User: My target is a MOSC domain-containing protein from Intrasporangiaceae.

Target sequence: MNATVSSLYIYPDSDSPGQELDSVDVTPSGPEGNRSKKHAVHLVSVDDYVATHPKANIVLDMDASVLARLVGEVVRLGDCTLRVTQSPSQCAGVYAEVVTPGSIAVDDELQVATA

Starting nanobody: EVQLVESGGGLVQPGGSLRLSCAASGFYIELYVMSWVRQAPGKGLEWIGEISRLGDTNYNPSLKSLVTISRDNSKNTLYLQMNSLRAEDTATYYCTASRRRSPGDFSAYLYWGQGTTVTVSS

In silico complex, binder last:
């Protein structure tokens, strides 16, 4: 899989602009500095990000349809492993929970970890 | 295919102003750190400044009062406004894209335009 992280964001509270990061430490509850959310991590494709600018943490250079098909899979980004859990009903992208905490950086390549 | 195309260069008198444009295709400029870089005849590359994904600008301290970087994400276009131009501002001006903030680290720049030439002369 040649998909890479195009950009990384945290949203410290729901009413403020996001913060862009070169790298982020992902804890069991999600990216450090992000507001508390039911879903720890939000990933989105580049095209969907540009179209609607959802408050997502990880923007990936891949087709939105390919990203949506990862629901149910475990993926690796940098030192972090995420289980993709569902598509949101009200915004673009996919949600994930944290399997292995670790750091993620811009340009990290997405790898599907399950066989 | 990725392309960056600079325009707006030309002959301008000392004290004048000039606005350069850089039209991007094949990628979204809002997902990159975009920079302007120049090269005077017979000189090395000089970093002018950058604009981050969320729109924050950072400038070469020696040029900060003379230049402004802006963009229009809906047109996928980067701009450089230059004021109070001097003969030493004669150069080829390039727009560039990188994944990270990298002031003056030209090896980190992924995409380069062909450049547009600015000549400041009476």

Where is the site?

Model: It spans a helical patch around target Val46, Tyr49 and Val50, strand residues Ser6, Ser7 and Tyr9, and loops bearing acidic Glu20, Asp22 and Asp107. All structures and binding changes are computed, not measured. Numbering is sequential along each chain, with no antibody scheme. Each mutant is compared with the template, the best nanobody so far.

User: Arg99 in CDR3 rests against target Val106 and forms a salt bridge with Asp107. How does Arg99Gly affect binding strength?

Model: Predicted strength drops sharply, with no reliable pose. Removing the side chain probably costs a polar anchor and loosens the loop.

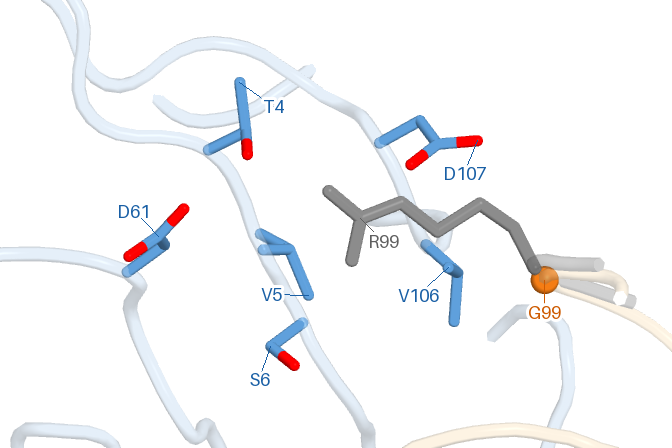
Arg99Gly near target Val106 and Asp107, with the old side chain gray, the new orange and target residues blue. Each close-up shows one of several predicted models, with close polar atoms joined by dashes; the text follows the consensus of the predictions, so the two can differ.

User: Glu30 in CDR1 touches target Val50 and hydrogen-bonds to His53, while Arg101 in CDR3 pairs with target Glu20 and Asp22. What do Glu30Tyr and Arg101Tyr together do to affinity?

Model: They greatly lower predicted affinity and leave the pose uncertain. Lost polar bonds could matter at either position.

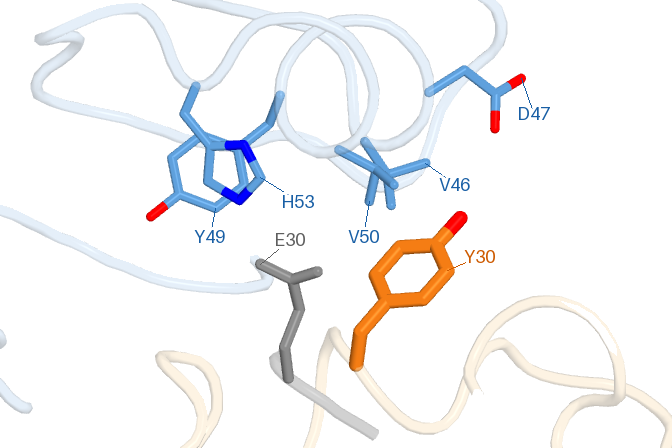
Glu30Tyr near target Val50 and His53.

User: Would you expect Glu30Val alone, at that contact with target Val50 and His53, to help?

Model: No, it is expected to hinder engagement strongly. No convincing pose emerges, perhaps because valine's side chain cannot hydrogen-bond to target His53.

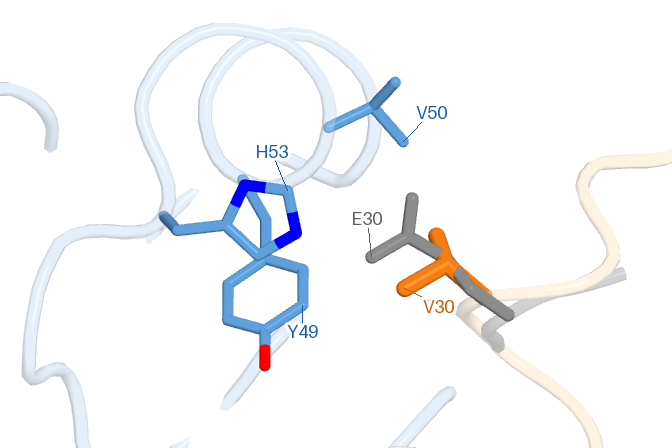
Glu30Val near target Tyr49, Val50 and His53.

User: Ser52 in CDR2 hydrogen-bonds to target Glu20. Does Ser52Asp help or harm?

Model: It badly harms predicted binding, and the pose is unresolved. The two neighbouring acids probably repel.

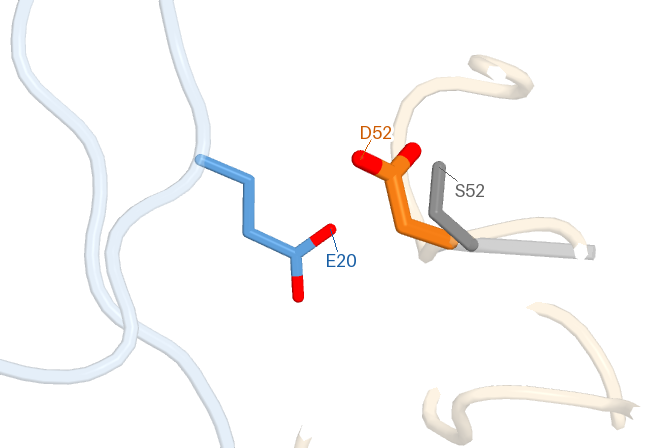
Ser52Asp beside target Glu20.

User: What is the impact of Ser52Tyr at the same contact with target Glu20?

Model: Predicted strength increases, and this mutant becomes the template. Tyr52 only grazes target Glu20, so the contacts do not explain the gain.

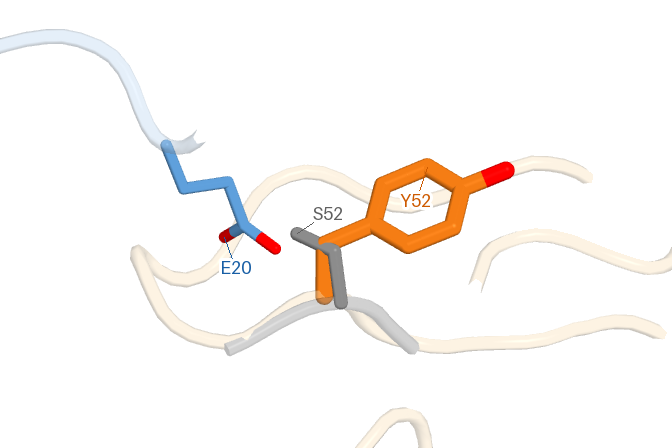
Ser52Tyr beside target Glu20.

User: Leu54 in CDR2 lies against target Tyr9, Gln19 and Glu20, and binder Arg99 pairs with target Asp107. What do Leu54Thr and Arg99Ser do?

Model: They lower computed affinity steeply, leaving no dependable pose. Reduced packing or the lost salt bridge could be responsible, but this mutant cannot separate them.

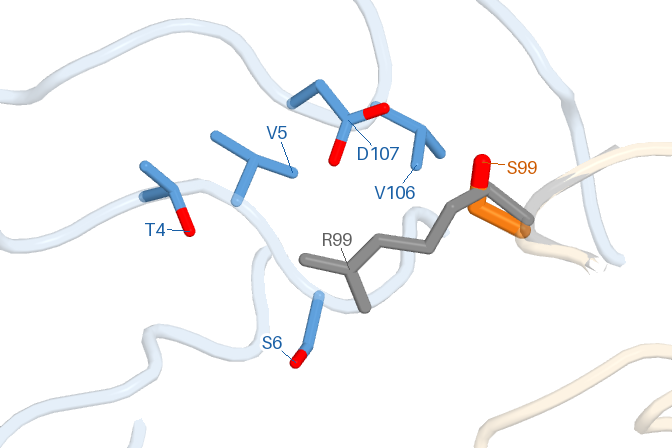
Arg99Ser laid onto the earlier design's pose, near target Val106 and Asp107.

User: Leu54 also bonds to target Glu20 through its backbone. Should Leu54Ile help?

Model: No, it is predicted to hinder engagement severely. Ile54 keeps that bond and touches target Tyr9 and Glu20, but loses Gln19. Branching close to the backbone, which threonine shares, may fit poorly in a spot that suits leucine's shape.

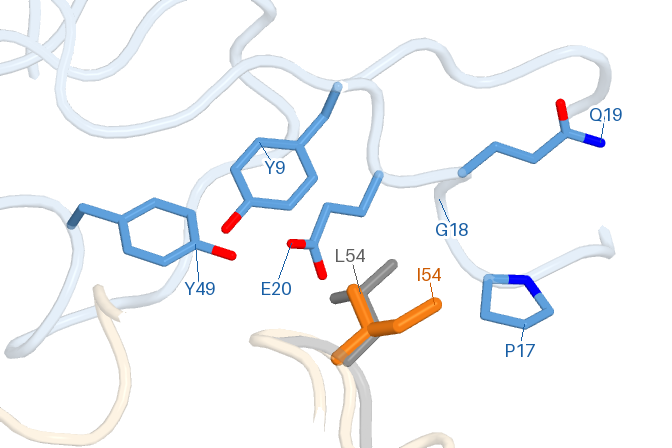
Leu54Ile near target Tyr9, Gln19 and Glu20.

User: Arg53 in CDR2 bonds to the target's Ser6 backbone, touches Ser7, and holds Glu20 by a backbone hydrogen bond and a salt bridge. Does Arg53Lys help or harm?

Model: It helps predicted binding and joins the template. Lys53 keeps those contacts except the salt bridge, while binder Arg99 gains target Ser6 and binder Arg100 settles against target Val106. Slimmer lysine may let its neighbours fit better.

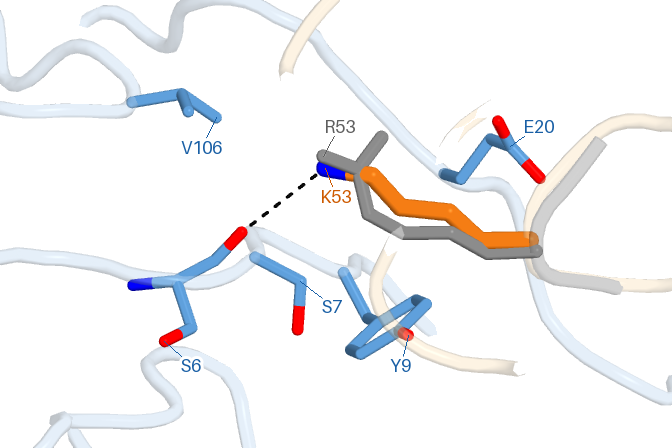
Arg53Lys near target Ser6, Ser7 and Glu20.

User: Leu31 in CDR1 nestles against target Val46, Tyr49 and Val59. How does Leu31Tyr affect binding strength?

Model: Modelled strength falls sharply, with no credible pose. The ring is probably too large for this hydrophobic patch.

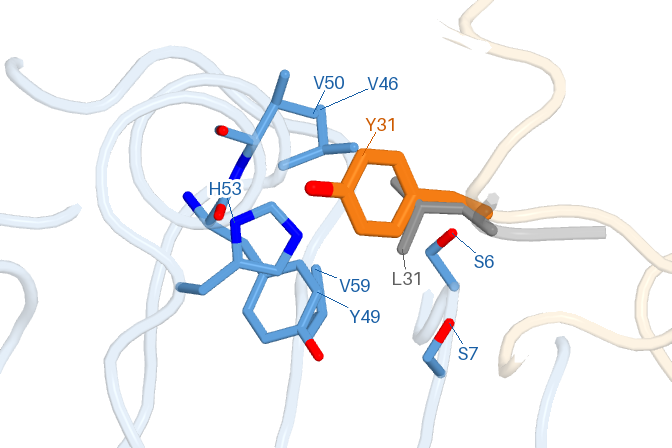
Leu31Tyr near target Val46, Tyr49 and Val59.

User: Arg100 in CDR3 touches target Asp22 and Val106, bonding to the latter's backbone. What does Arg100Tyr do to affinity?

Model: Nothing meaningful; predicted affinity holds steady and the template stays. Tyr100 retains only target Asp22, and binder Arg101 loses its packing against target Glu20. The hydrogen bond from Arg100 seems dispensable.

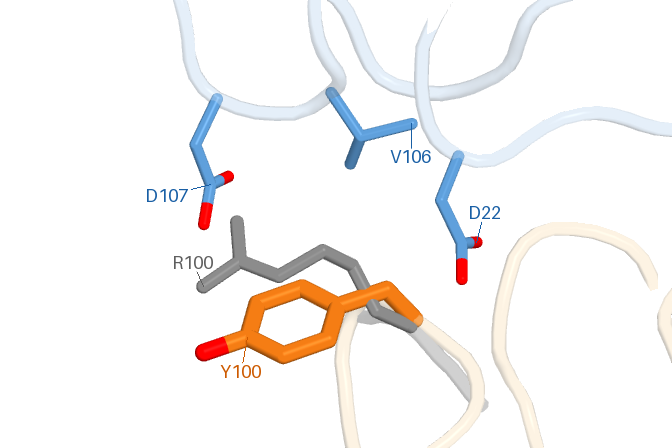
Arg100Tyr near target Asp22 and Val106.

User: Arg99 now bonds to the target's Val5 backbone, Ser6 and Asp107. Leu110, also in CDR3, has no lasting target contact. Would Arg99Ser with Leu110Lys help?

Model: Yes, they are expected to help, and both enter the template. Ser99 hydrogen-bonds to target Asp107, while Lys110 finds no stable partner on the target. A small polar anchor may suffice, and lysine restores the net charge, but neither mutation can be credited alone.

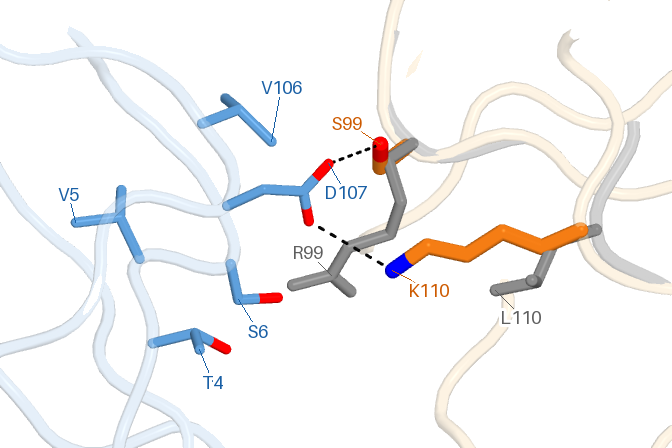
Arg99Ser and Leu110Lys, with target Ser6, Val106 and Asp107.

User: Tyr28 in CDR1 touches target Val46 and Val50 and bonds to Asp47. Binder Arg101 bonds to target Glu20 and Asp22. Do Tyr28Asp and Arg101Ala help or harm?

Model: They greatly harm predicted binding, and no clear pose remains. Placing an acid near target Asp47 and removing the salt bridge to target Glu20 are both plausible causes.

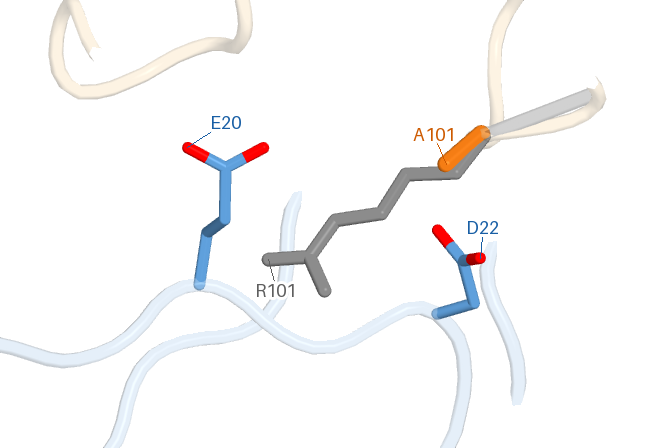
Arg101Ala laid onto the earlier design's pose, near target Glu20 and Asp22.

User: Glu30 still meets target Val50 and His53. What is the impact of Glu30Tyr alone?

Model: Predicted strength decreases steeply, without a trustworthy pose. As with valine, losing glutamate's bond to target His53 is a likely cause.

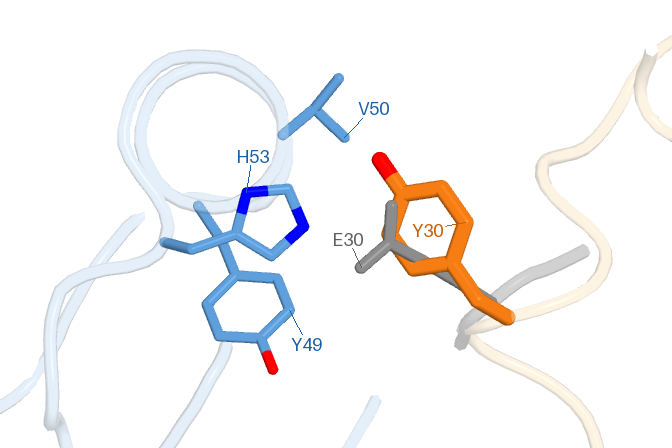
Glu30Tyr near target Tyr49, Val50 and His53.

User: Lys53 bonds to target Ser6 and Glu20. What does reverting with Lys53Arg do?

Model: It lowers predicted affinity. Arg53 regains target Ser7 and the Glu20 salt bridge, but binder Leu31 loses target Val59 and binder Arg100 loses target Val106. The bulkier tip may cost more in packing elsewhere than it gains locally.

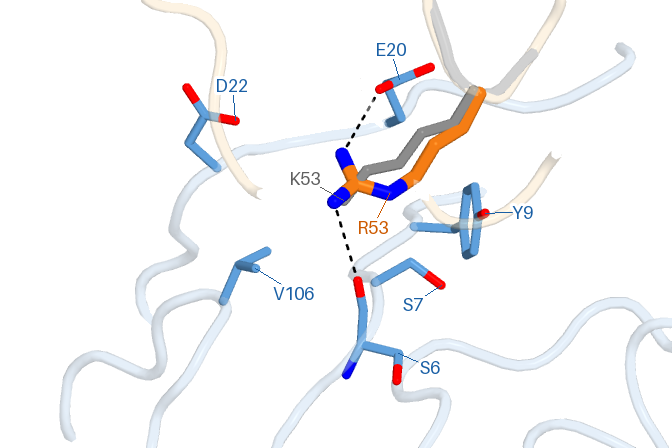
Lys53Arg near target Ser6, Ser7 and Glu20.

User: In the template, Leu31 sits against target Val46, Tyr49 and Val59. Would you expect Leu31Val to help?

Model: No, predicted engagement seems unaffected, and the template keeps leucine. Val31 holds target Val46 and Tyr49 but no longer reaches Val59, while binder Arg100 gains a salt bridge with target Asp107. A smaller aliphatic side chain apparently covers enough of the patch, and the new bridge may offset what is lost.

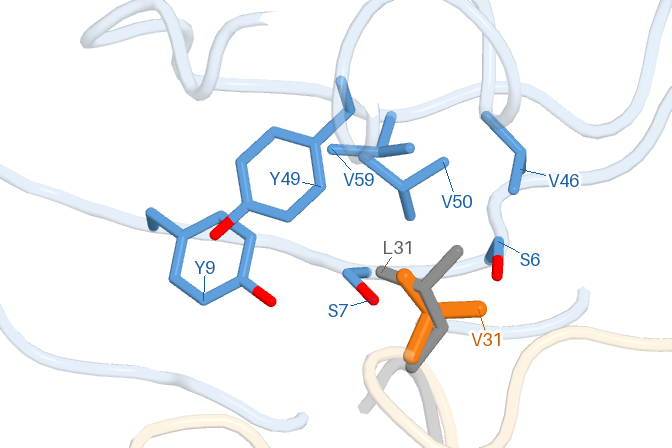
Leu31Val near target Val46, Tyr49 and Val59.

User: Back at Lys53, with its bonds to target Ser6 and Glu20, does Lys53Ser help or harm?

Model: It greatly harms modelled binding. Ser53 keeps target Glu20 but trades Ser6 for Tyr9, and binder Glu30, Leu31 and Tyr52 each lose some packing. Serine is probably too short to reach the target's Ser6 backbone, and it brings no positive charge to this acidic surface.

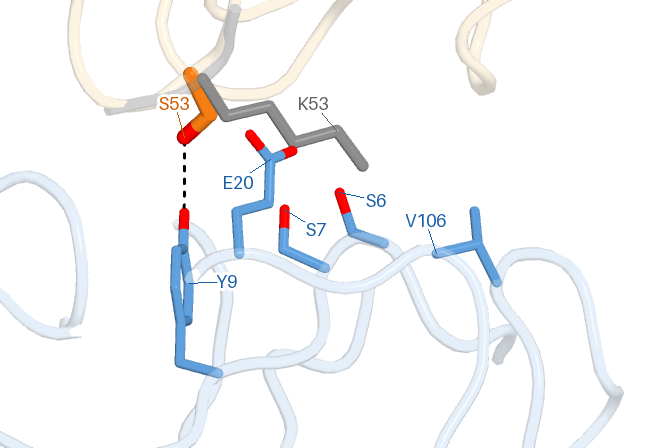
Lys53Ser near target Ser6, Tyr9 and Glu20.

User: Leu54 covers target Tyr9, Gly18, Gln19 and Glu20, and binder Arg100 leans on target Asp22 and Val106. What is the impact of Leu54His with Arg100Leu?

Model: Computed binding strength decreases sharply. His54 adds a hydrogen bond to target Glu20 but leaves the other three residues, whereas Leu100 keeps both contacts. Binder Tyr52 also loses target Glu20, and binder Arg101 loses its backbone bond to target Asp22. The lost packing makes histidine the likelier cause, though neither mutation is isolated.

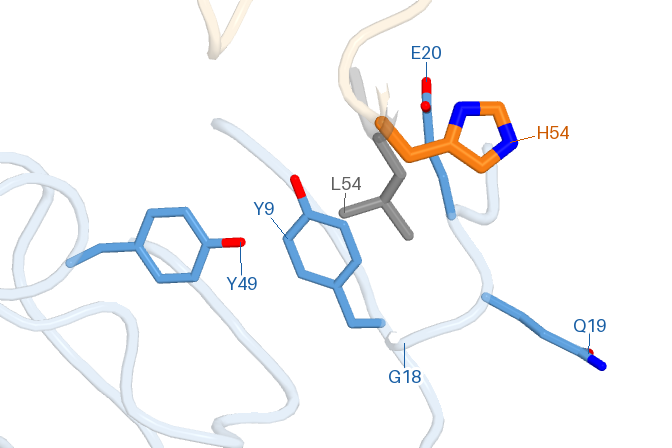
Leu54His near target Tyr9, Gly18, Gln19 and Glu20.

User: Given those same four leucine contacts, what does Leu54Arg do to affinity?

Model: It lowers predicted affinity. Arg54 stays against target Tyr9, keeps the backbone bond to Glu20, and adds hydrogen bonds to target Tyr11, Tyr49 and the Pro17 backbone. Binder Lys53 and Arg101 also gain polar contacts. However, the packing along target Gly18 to Glu20 disappears, and binder Tyr52 and Arg100 each lose a contact. The extra bonds apparently cannot replace leucine's close fit.

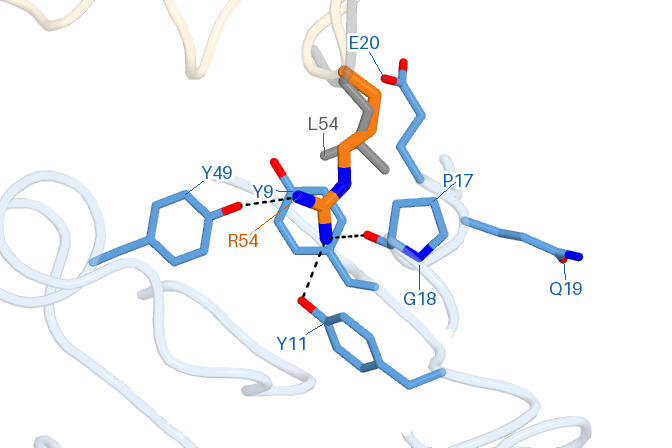
Leu54Arg near target Tyr9, Tyr11, Pro17 and Tyr49.

User: Ser99 hydrogen-bonds to target Asp107. Would Ser99Trp help the nanobody engage?

Model: No, it is predicted to hinder engagement greatly. Trp99 lies against target Val106 and Asp107 without that hydrogen bond, and binder Arg100 loses target Val106. The large ring may crowd its neighbour while, like glycine, giving up the polar anchor.

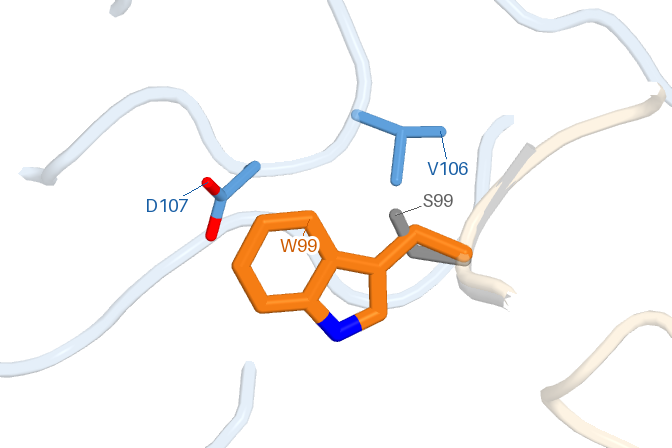
Ser99Trp beside target Val106 and Asp107.

User: Which design is best overall?

Model: The template carrying Ser52Tyr, Arg53Lys, Arg99Ser and Leu110Lys. Its predicted binding is far better than the starting nanobody's, and its interface is modelled with confidence.

Final nanobody: EVQLVESGGGLVQPGGSLRLSCAASGFYIELYVMSWVRQAPGKGLEWIGEIYKLGDTNYNPSLKSLVTISRDNSKNTLYLQMNSLRAEDTATYYCTASSRRSPGDFSAYKYWGQGTTVTVSS

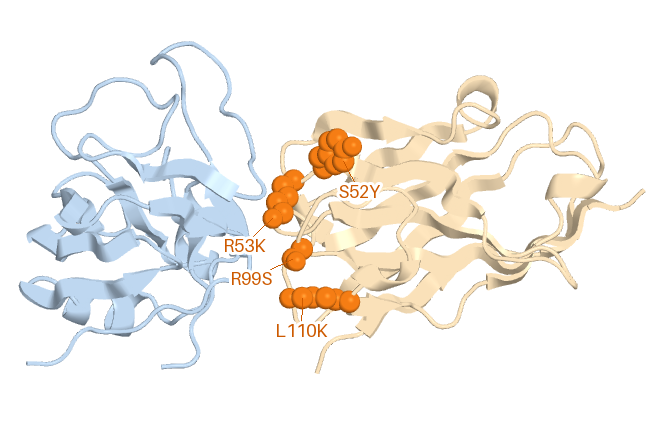
The whole final complex, with the target pale blue, the binder pale orange and the side chains that differ from the start as orange spheres.

User: What does this target want from a binder?

Model: The predictions favor close hydrophobic packing supported by polar anchors across all three loops. In CDR1, they favor Glu30 bonded to target His53 and a modest aliphatic residue, leucine or valine, at position 31. Tyrosine fares poorly at both, as does valine at 30. Binder Tyr28 also covers the target's helix, though its contribution is not isolated.

In CDR2, they favor tyrosine at 52, lysine at 53 reaching the target's Ser6 backbone, and leucine at 54 against target Tyr9 and the Gly18 to Glu20 loop. They argue against an acid at 52 and against every replacement tried at 54, even isoleucine.

In CDR3, they favor a polar partner for target Asp107 at position 99, best seen as serine alongside binder Lys110, and disfavor glycine or tryptophan there. Position 100 tolerates tyrosine. Binder Arg101 seems worth keeping for its salt bridge to target Glu20, although it is changed only in double mutants. Throughout, the predictions give little reward for extra polar bonds that come at the cost of packing.